Designing a minibinder against a pyridoxamine 5'-phosphate oxidase domain protein

Our target was the pyridoxamine 5'-phosphate oxidase N-terminal domain-containing protein from Desulfovibrionaceae.

The target sequence: MTDTAQLSSCQELISKQNILVLATQGKDGVHTSLMAYANSADCREIYMVSGKGSQKWQNLLQNPQVSLLIDDREGKIPGKRHKIKALTVKGTFSPVASETEIKMITDAIAETAPSIAAVFSGPGNSIIRISLESFQMLNGPQDSFYIEL

The starting binder: VSYEPYMSDDVPRILVALSRALRERYPALADELADLVLLAQQNDDLELQARVLIAFMRTLRARLSPEQARAVRDEARRELTPEQRAILDRARRS

Computed backbone of the complex, before any changes:
């Protein structure tokens, strides 16, 4: 599979799924959480929302490096794990300050997870923006590849 | 150290109970609201959790008849503590 085909496979999985596992690290250790997300059109950024009082927010302020897991296990028939695609993504958190970017990102999140739009538009806006740095794809137990972005 | 009067898991437990009750009769609506339940479960921020619960209840009020919404709330209440029921009752009126 070519680098272009490999990149497209990662981008397809990112665009088709709508939840991921976010791993953050702070002084109290590693924290994982299941997150609804949106992605940029070029799949170079992923967006999530968190309350400022959350452990993951505190971790990101201390350490912006994250790992994301995106997979298509939902809906797979039990015993068909060889068909599961699992994508590990390394990335870095950066804060969002631009009003134009905030509106674009919140609109994107609302489109992916429309039921939460009213909840995250308030004054406690804590957008988690992740710049994606690498992909490790596992396509069942026999196939894997790595892309540095 | 945690302080118990406002346990960070009260609202998530209420939302799970509501979602379970809703899914039994209105599974499409439960699917639409799954991201709200997820948001509250994955955020130990009490203010955010309260806003999520209010949004959930407003959606029930908008999409279901009063009798349908009452049936969902009544079923959910059966697995809640008295404190959790009080929280749900306050959110219903918001």
């Amino acid at each position: 599979m070519t680098d272009t085909a490999q990149l497209s496979s990662c981008q397809e999985l990112i665009s088709k799924q709508n939840i991921l596992v976010l791993a953050t690290q702070g002084k109290d250790g590693v924290h994982t959480s299941l997150m609804a997300y949106a992605n940029s059109a070029d799949c170079r950024e992923i967006y999530m929302v968190s309350g400022k009082g959350s452990q993951k927010w505190q971790n990101l302020l201390q350490n912006p490096q994250v790992s994301l897991l995106i997979d298509d296990r939902e809906g797979k028939i039990p015993g068909k794990r060889h068909k599961i695609k699992a994508l590990t993504v390394k990335g870095t958190f950066s804060p969002v300050a631009s009003e134009t970017e905030i509106k674009m990102i919140t609109d994107a999140i609302a489109e992916t997870a429309p039921s939460i739009a009213a909840v995250f538009s308030g004054p406690g806006n804590s957008i988690i923006r992740i710049s994606l740095e690498s992909f490790q794809m596992l396509n069942g137990p026999q196939d894997s590849f790595y892309i540095e972005l | 150290v945690s302080y118990e009067p406002y346990m960070s898991d009260d609202v998530p437990r209420i939302l799970v109970a509501l979602s379970r009750a809703l899914r039994e009769r209105y599974p499409a609506l439960a699917d639409e609201l799954a991201d709200l339940v997820l948001l509250a479960q994955q955020n130990d921020d009490l203010e955010l959790q309260a806003r999520v619960l209010i949004a959930f209840m407003r959606t029930l009020r908008a999409r279901l008849s009063p009798e349908q919404a009452r049936a969902v709330r009544d079923e959910a209440r059966r697995e809640l503590t008295p404190e959790q029921r009080a929280i749900l009752d306050r959110a219903r009126r918001s």

Every structure and every effect on binding described here came from a prediction model, with nothing measured in a laboratory.

When we introduced tyrosine in place of Asp45, in the loop between the binder's second and third helices, what we saw predicted was far looser binding. The aspartate had rested against the target's Gly51 and Gly53 and hydrogen-bonded to the backbone of Lys52 and Gly53. With tyrosine, the model could not place the binder reliably. A bulky ring presumably suited so close an approach to the backbone poorly, and the starting design remained the incumbent.

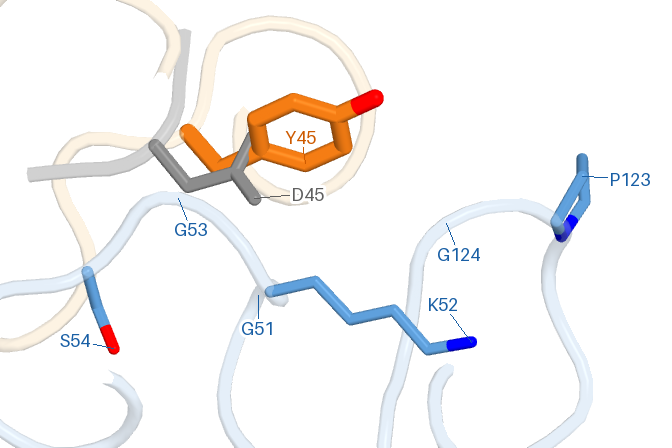
Tyrosine (orange) in place of the binder's Asp45 (gray), with target residues in blue, including Gly51, Lys52 and Gly53. In every panel, a dashed line is a polar contact in that particular model; only those that persist from model to model count as bonds in the text.

Our model estimated that glutamate in place of Asn43, in the same loop, boosted binding. The asparagine had hydrogen-bonded to the target's Ser50, Lys56 and Gly51 backbone. Glutamate kept the bonds to Ser50 and Gly51 and formed a salt bridge with Lys56, while the binder's Leu48 came to rest on Ser50. Pairing a negative charge with the lysine was the likely benefit. This variant became the incumbent.

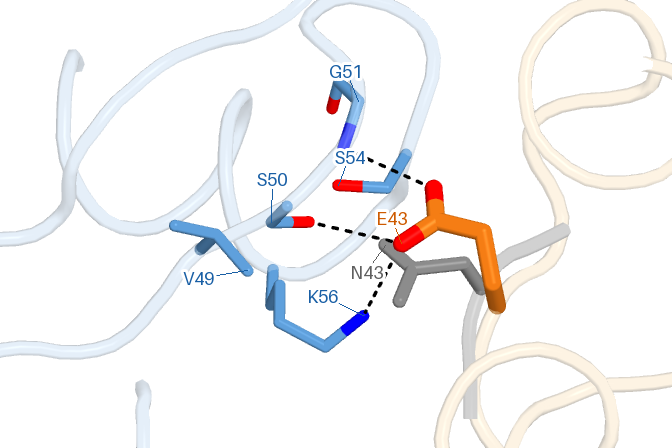
Glutamate in place of the binder's Asn43, with the target's Ser50, Gly51 and Lys56.

For valine in place of Leu38, on the binder's second helix, the binding outlook was likely negative. Leucine had covered a hydrophobic patch made of the target's Ile19, Leu34 and Ala36, whereas valine reached only Leu34. With the helix positioned as it then was, the shorter side chain apparently could not span the patch, and leucine stayed.

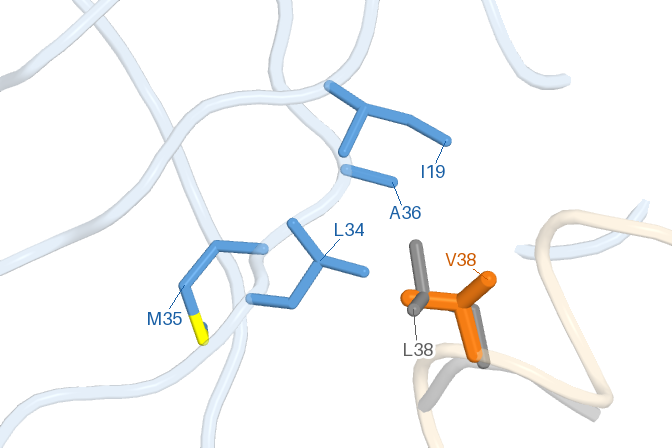
Valine in place of the binder's Leu38, with the target's Ile19, Leu34, Met35 and Ala36.

When we put asparagine in place of Ser2, tyrosine in place of Leu38 and leucine in place of Asp44, the prediction was for much looser binding. The binder's Ser2 had made no lasting contact, but Leu38 had covered the hydrophobic patch, and Asp44, in the loop, had touched the target's Ser54 and hydrogen-bonded to its Gln55 backbone. No dependable arrangement of the complex emerged. Crowding at the patch or loss of the loop's bond could have been responsible, and none of these mutations was kept.

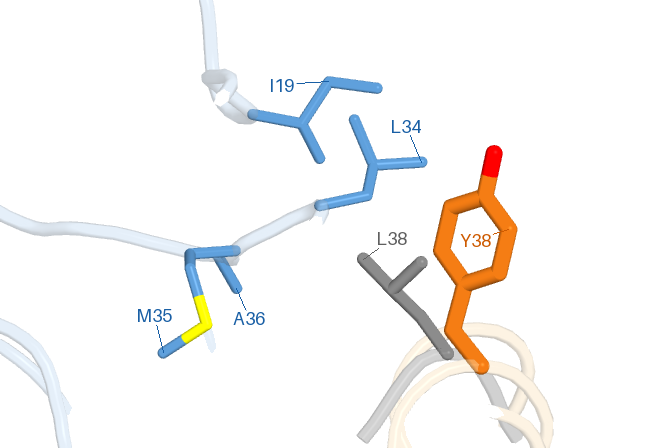
Tyrosine in place of the binder's Leu38, with the target's Ile19, Leu34, Met35 and Ala36.

The model estimated that serine in place of Asp45 diminished binding. Serine only grazed the target's Gly51 and lacked aspartate's bonds to the Lys52 and Gly53 backbone. Nearby, the binder's Asp44 lost its bond to the target's Gln55, and its Gln42 lost contact with Ser33. A new bond from the binder's Arg51 to the target's Pro123 backbone seemed too little to offset the loosened loop, so the incumbent stood.

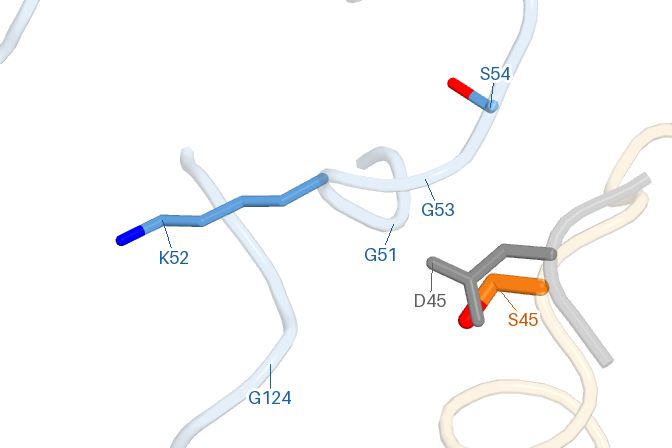
Serine in place of the binder's Asp45, with the target's Gly51, Lys52, Gly53 and Ser54.

With alanine in place of Glu24, lysine in place of Asp31 and proline in place of Asp35, the computed binding outlook was positive. Position 24, on the first helix, had no stable contact before or after. On the second helix, Lys31 gained a hydrogen bond to the target's Asn18 through its own backbone, and Pro35 lay against the target's Asn18 and Ala36, whereas aspartate had met Ala113 and Ile116.

The binder's Leu38 also picked up the target's Met35, and its Leu39 picked up Val49. Meanwhile its Glu32 lost a backbone bond to the target's Ser115, and its Gln42 lost contact with Ser33 and a bond to the Leu34 backbone. Proline can bend a helix and may have reseated this one, but no mutation was tested alone. All three went into the new incumbent.

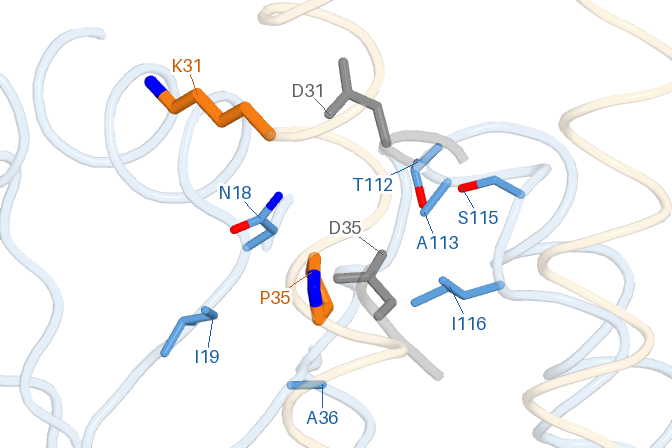
Proline in place of Asp35 and lysine in place of Asp31 on the binder, with the target's Asn18, Ala36, Ala113 and Ile116.

When we introduced threonine in place of Leu48, on the third helix, what the model showed was looser binding. Leucine had only brushed the target's Gly51 and Val119. Threonine settled against Gly51 and Phe120, but the binder's Leu39 lost the target's Val49. That loss, or threonine's weaker preference for helices, may have outweighed the closer local fit. We kept leucine.

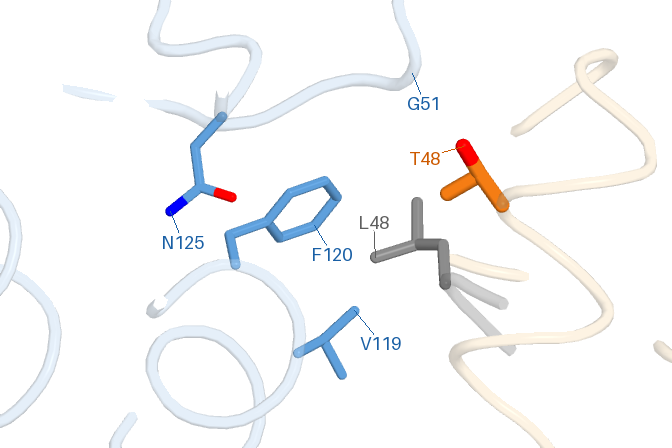
Threonine in place of the binder's Leu48, with the target's Gly51, Val119, Phe120 and Asn125.

Our model estimated that valine in place of Leu38, tried again on the current incumbent, boosted binding. This time valine held the same target residues as leucine: Ile19, Leu34 and Met35. The binder's Pro35 also gained the target's Ile19, and its Leu39 gained Val119. The intervening three mutations had plausibly positioned the helix so that a shorter side chain could reach the patch and let its neighbors close in. The same mutation thus had opposite predicted effects in two backgrounds, and here it was carried forward.

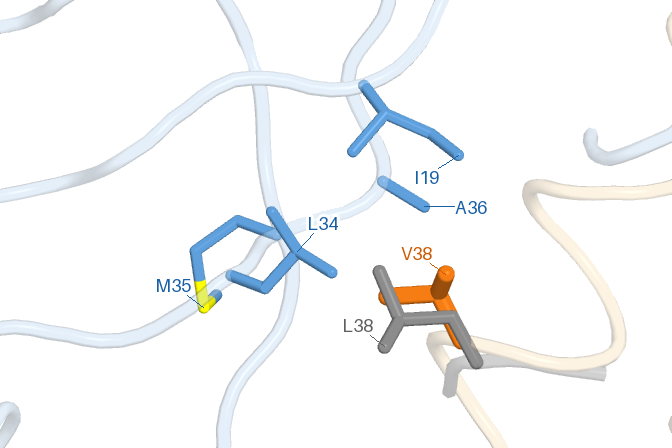
Valine in place of the binder's Leu38, with the target's Ile19, Leu34, Met35 and Ala36.

For glycine in place of Leu46, early in the third helix, the binding outlook was likely neutral. Neither residue had a lasting contact with the target. The binder's Arg51 gained a hydrogen bond to the target's Asn125, but with no evident benefit, and the incumbent was unchanged.

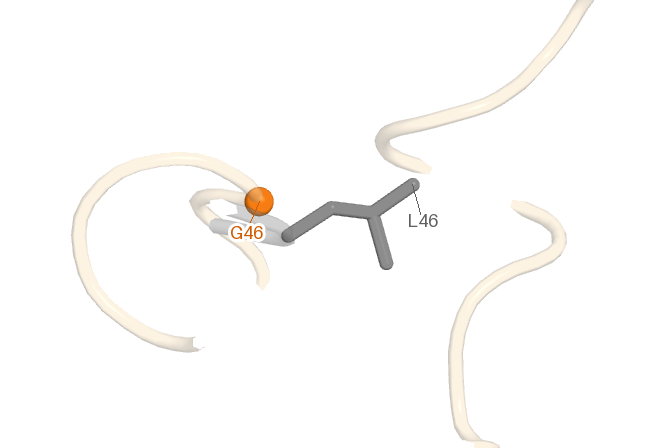
Glycine in place of the binder's Leu46, with no target residue near enough to draw.

When we put tyrosine in place of Ala34, on the second helix, predicted binding held steady. Alanine had just skimmed the target's Ile19, and tyrosine made fuller contact with it. Extra packing at this edge of the hydrophobic patch apparently added little, so alanine stayed.

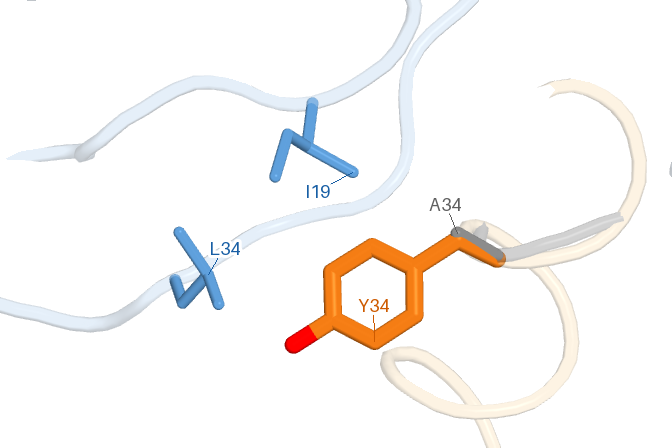
Tyrosine in place of the binder's Ala34, with the target's Ile19 and Leu34.

The model estimated that leucine in place of Ala34, leucine in place of Pro35 and phenylalanine in place of Leu39 together diminished binding greatly. The binder's Leu34 had no stable contact. Its Leu35 kept proline's contacts with the target's Ile19 and Ala36, lost Asn18, and added the target's Leu34 and Ile116. Its Phe39 met the target's Phe120 instead of Val49 and Val119.

The whole binder shifted. Its Gln42 and Leu48 gained contacts, but its Lys31 lost the bond to the target's Asn18, and its Val38 lost Ile19 and Met35. The added bulk probably pushed the second helix out of its seat, though we could not blame any single mutation. The variant was dropped.

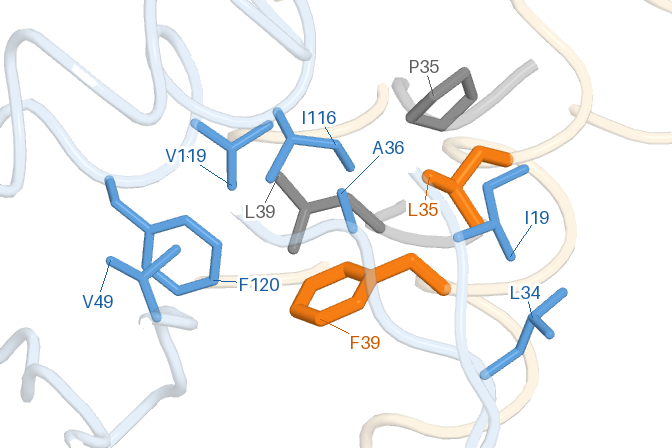
Leucine in place of Pro35 and phenylalanine in place of Leu39 on the binder, with the target's Ile19, Ala36, Val49, Val119 and Phe120.

For glutamate in place of Asp45, the predicted binding outlook was positive. By now this loop aspartate no longer held its original backbone partners and only brushed the target's Pro123, Gly124 and Asn125. Glutamate made no lasting contact at all, although the binder's Glu32 gained a hydrogen bond to the target's Ser115. The local contacts did not explain the gain, which may have been indirect. This variant became the incumbent.

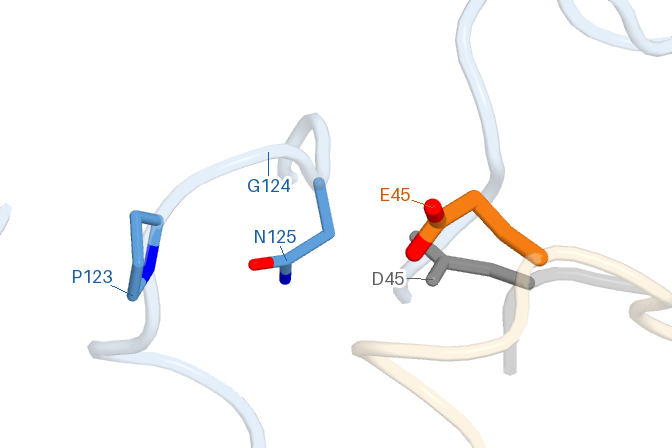
Glutamate in place of the binder's Asp45, with the target's Pro123, Gly124 and Asn125.

When we introduced histidine in place of Gln49, arginine in place of Ala71 and glutamine in place of Ser94, what we saw in the model was steady binding. These positions lay on the third helix, on the fourth helix and at the end of the chain. None engaged the target before or after, and the mutations were not kept.

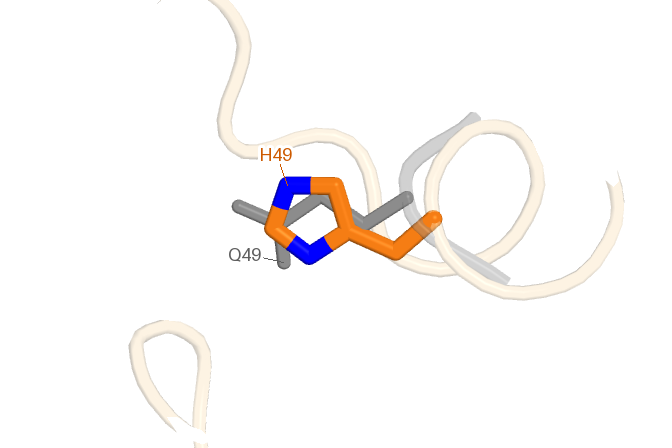
Histidine in place of the binder's Gln49, with no target residue near enough to draw.

Our model estimated that glutamate in place of Ala28, on the second helix, did not appreciably change binding. Neither side chain had a consistent partner on the target, so the added charge presumably had little to act on. The incumbent stood.

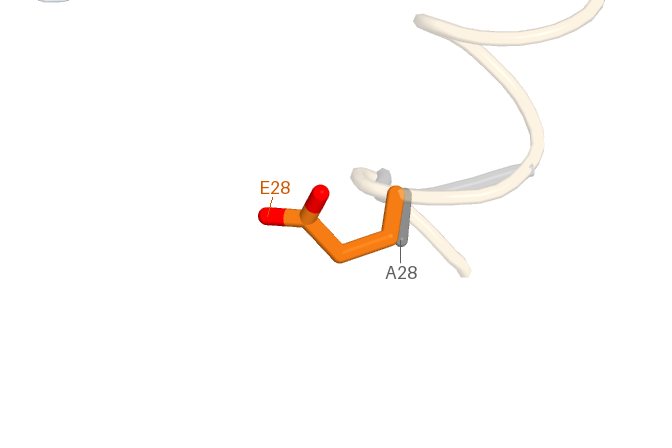
Glutamate in place of the binder's Ala28, with no target residue near enough to draw.

For glutamine in place of Arg51, on the third helix, the binding outlook was likely neutral. Like arginine, glutamine lay against the target's Gly122 and hydrogen-bonded to Asn125 and the Pro123 backbone, suggesting that the positive charge was dispensable. Elsewhere, the binder's Leu36 traded the target's Ile116 for Ser115, its Glu45 reached Gly51 and the Gly53 backbone, and its Glu32 lost the bond to Ser115. Arginine stayed.

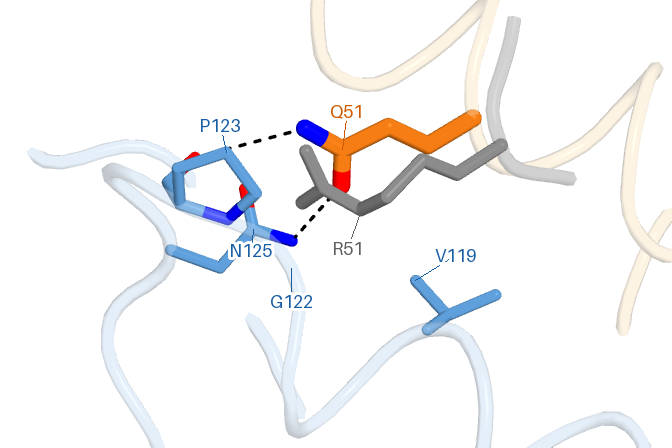
Glutamine in place of the binder's Arg51, with the target's Gly122, Pro123 and Asn125.

When we put leucine in place of Val52, also on the third helix, the prediction was for far looser binding. Both side chains rested on the target's Val119, so the contacts did not account for the drop. Perhaps the longer leucine fitted the available space poorly. Valine was retained.

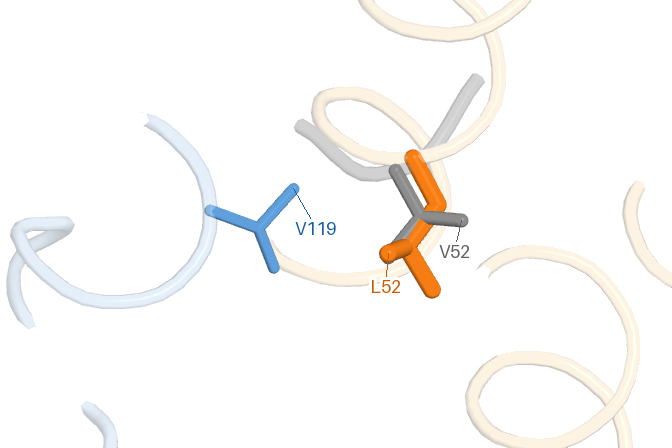
Leucine in place of the binder's Val52, with the target's Val119.

The best design overall carried alanine in place of Glu24, lysine in place of Asp31, proline in place of Asp35, valine in place of Leu38, and glutamate in place of both Asn43 and Asp45. It was predicted to bind far better than the starting design, with a confidently modelled interface.

The final binder: VSYEPYMSDDVPRILVALSRALRARYPALAKELAPLVVLAQQEDELELQARVLIAFMRTLRARLSPEQARAVRDEARRELTPEQRAILDRARRS

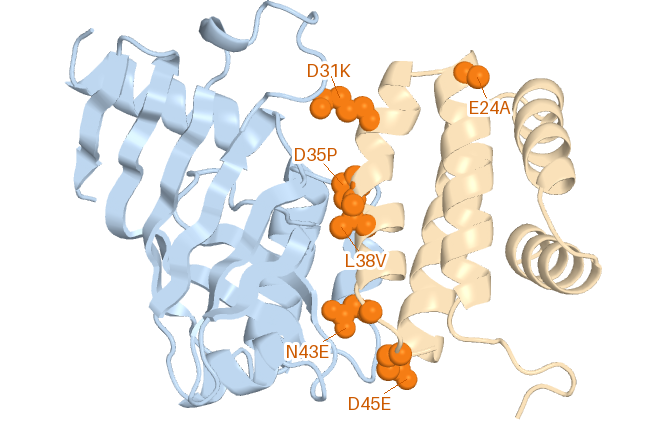
The final complex, with the target in pale blue, the binder in pale orange and the side chains that differ from the start as orange spheres.

So what did this target want from a binder? Along the second helix, the predictions favored a compact nonpolar face: Pro35 against the target's Asn18 and Ala36, Leu36 on Ile116, Val38 on Ile19, Leu34 and Met35, and Leu39 on Val49 and Val119. Around that face, the binder's Lys31 backbone bonded to the target's Asn18, its Glu32 bonded to Ser115, and its Gln42 rested on Leu34. In the loop, they favored glutamate at position 43, paired with the target's Lys56, and an acidic residue at 45. On the third helix, they favored leucine at 48, valine at 52 against the target's Val119, and a hydrogen-bonding arginine or glutamine at 51 facing the target's Pro123 and Asn125.

The predictions argued against tyrosine or serine at binder position 45, at least while that loop held the target's backbone, and against threonine at 48 and leucine at 52. Combinations that put aromatic rings at 38 or 39 also fared badly, while variants confined to positions away from the interface changed little. The preferred size at 38 depended on the rest of the binder, so a mutation rejected once could be worth trying again after its surroundings had changed.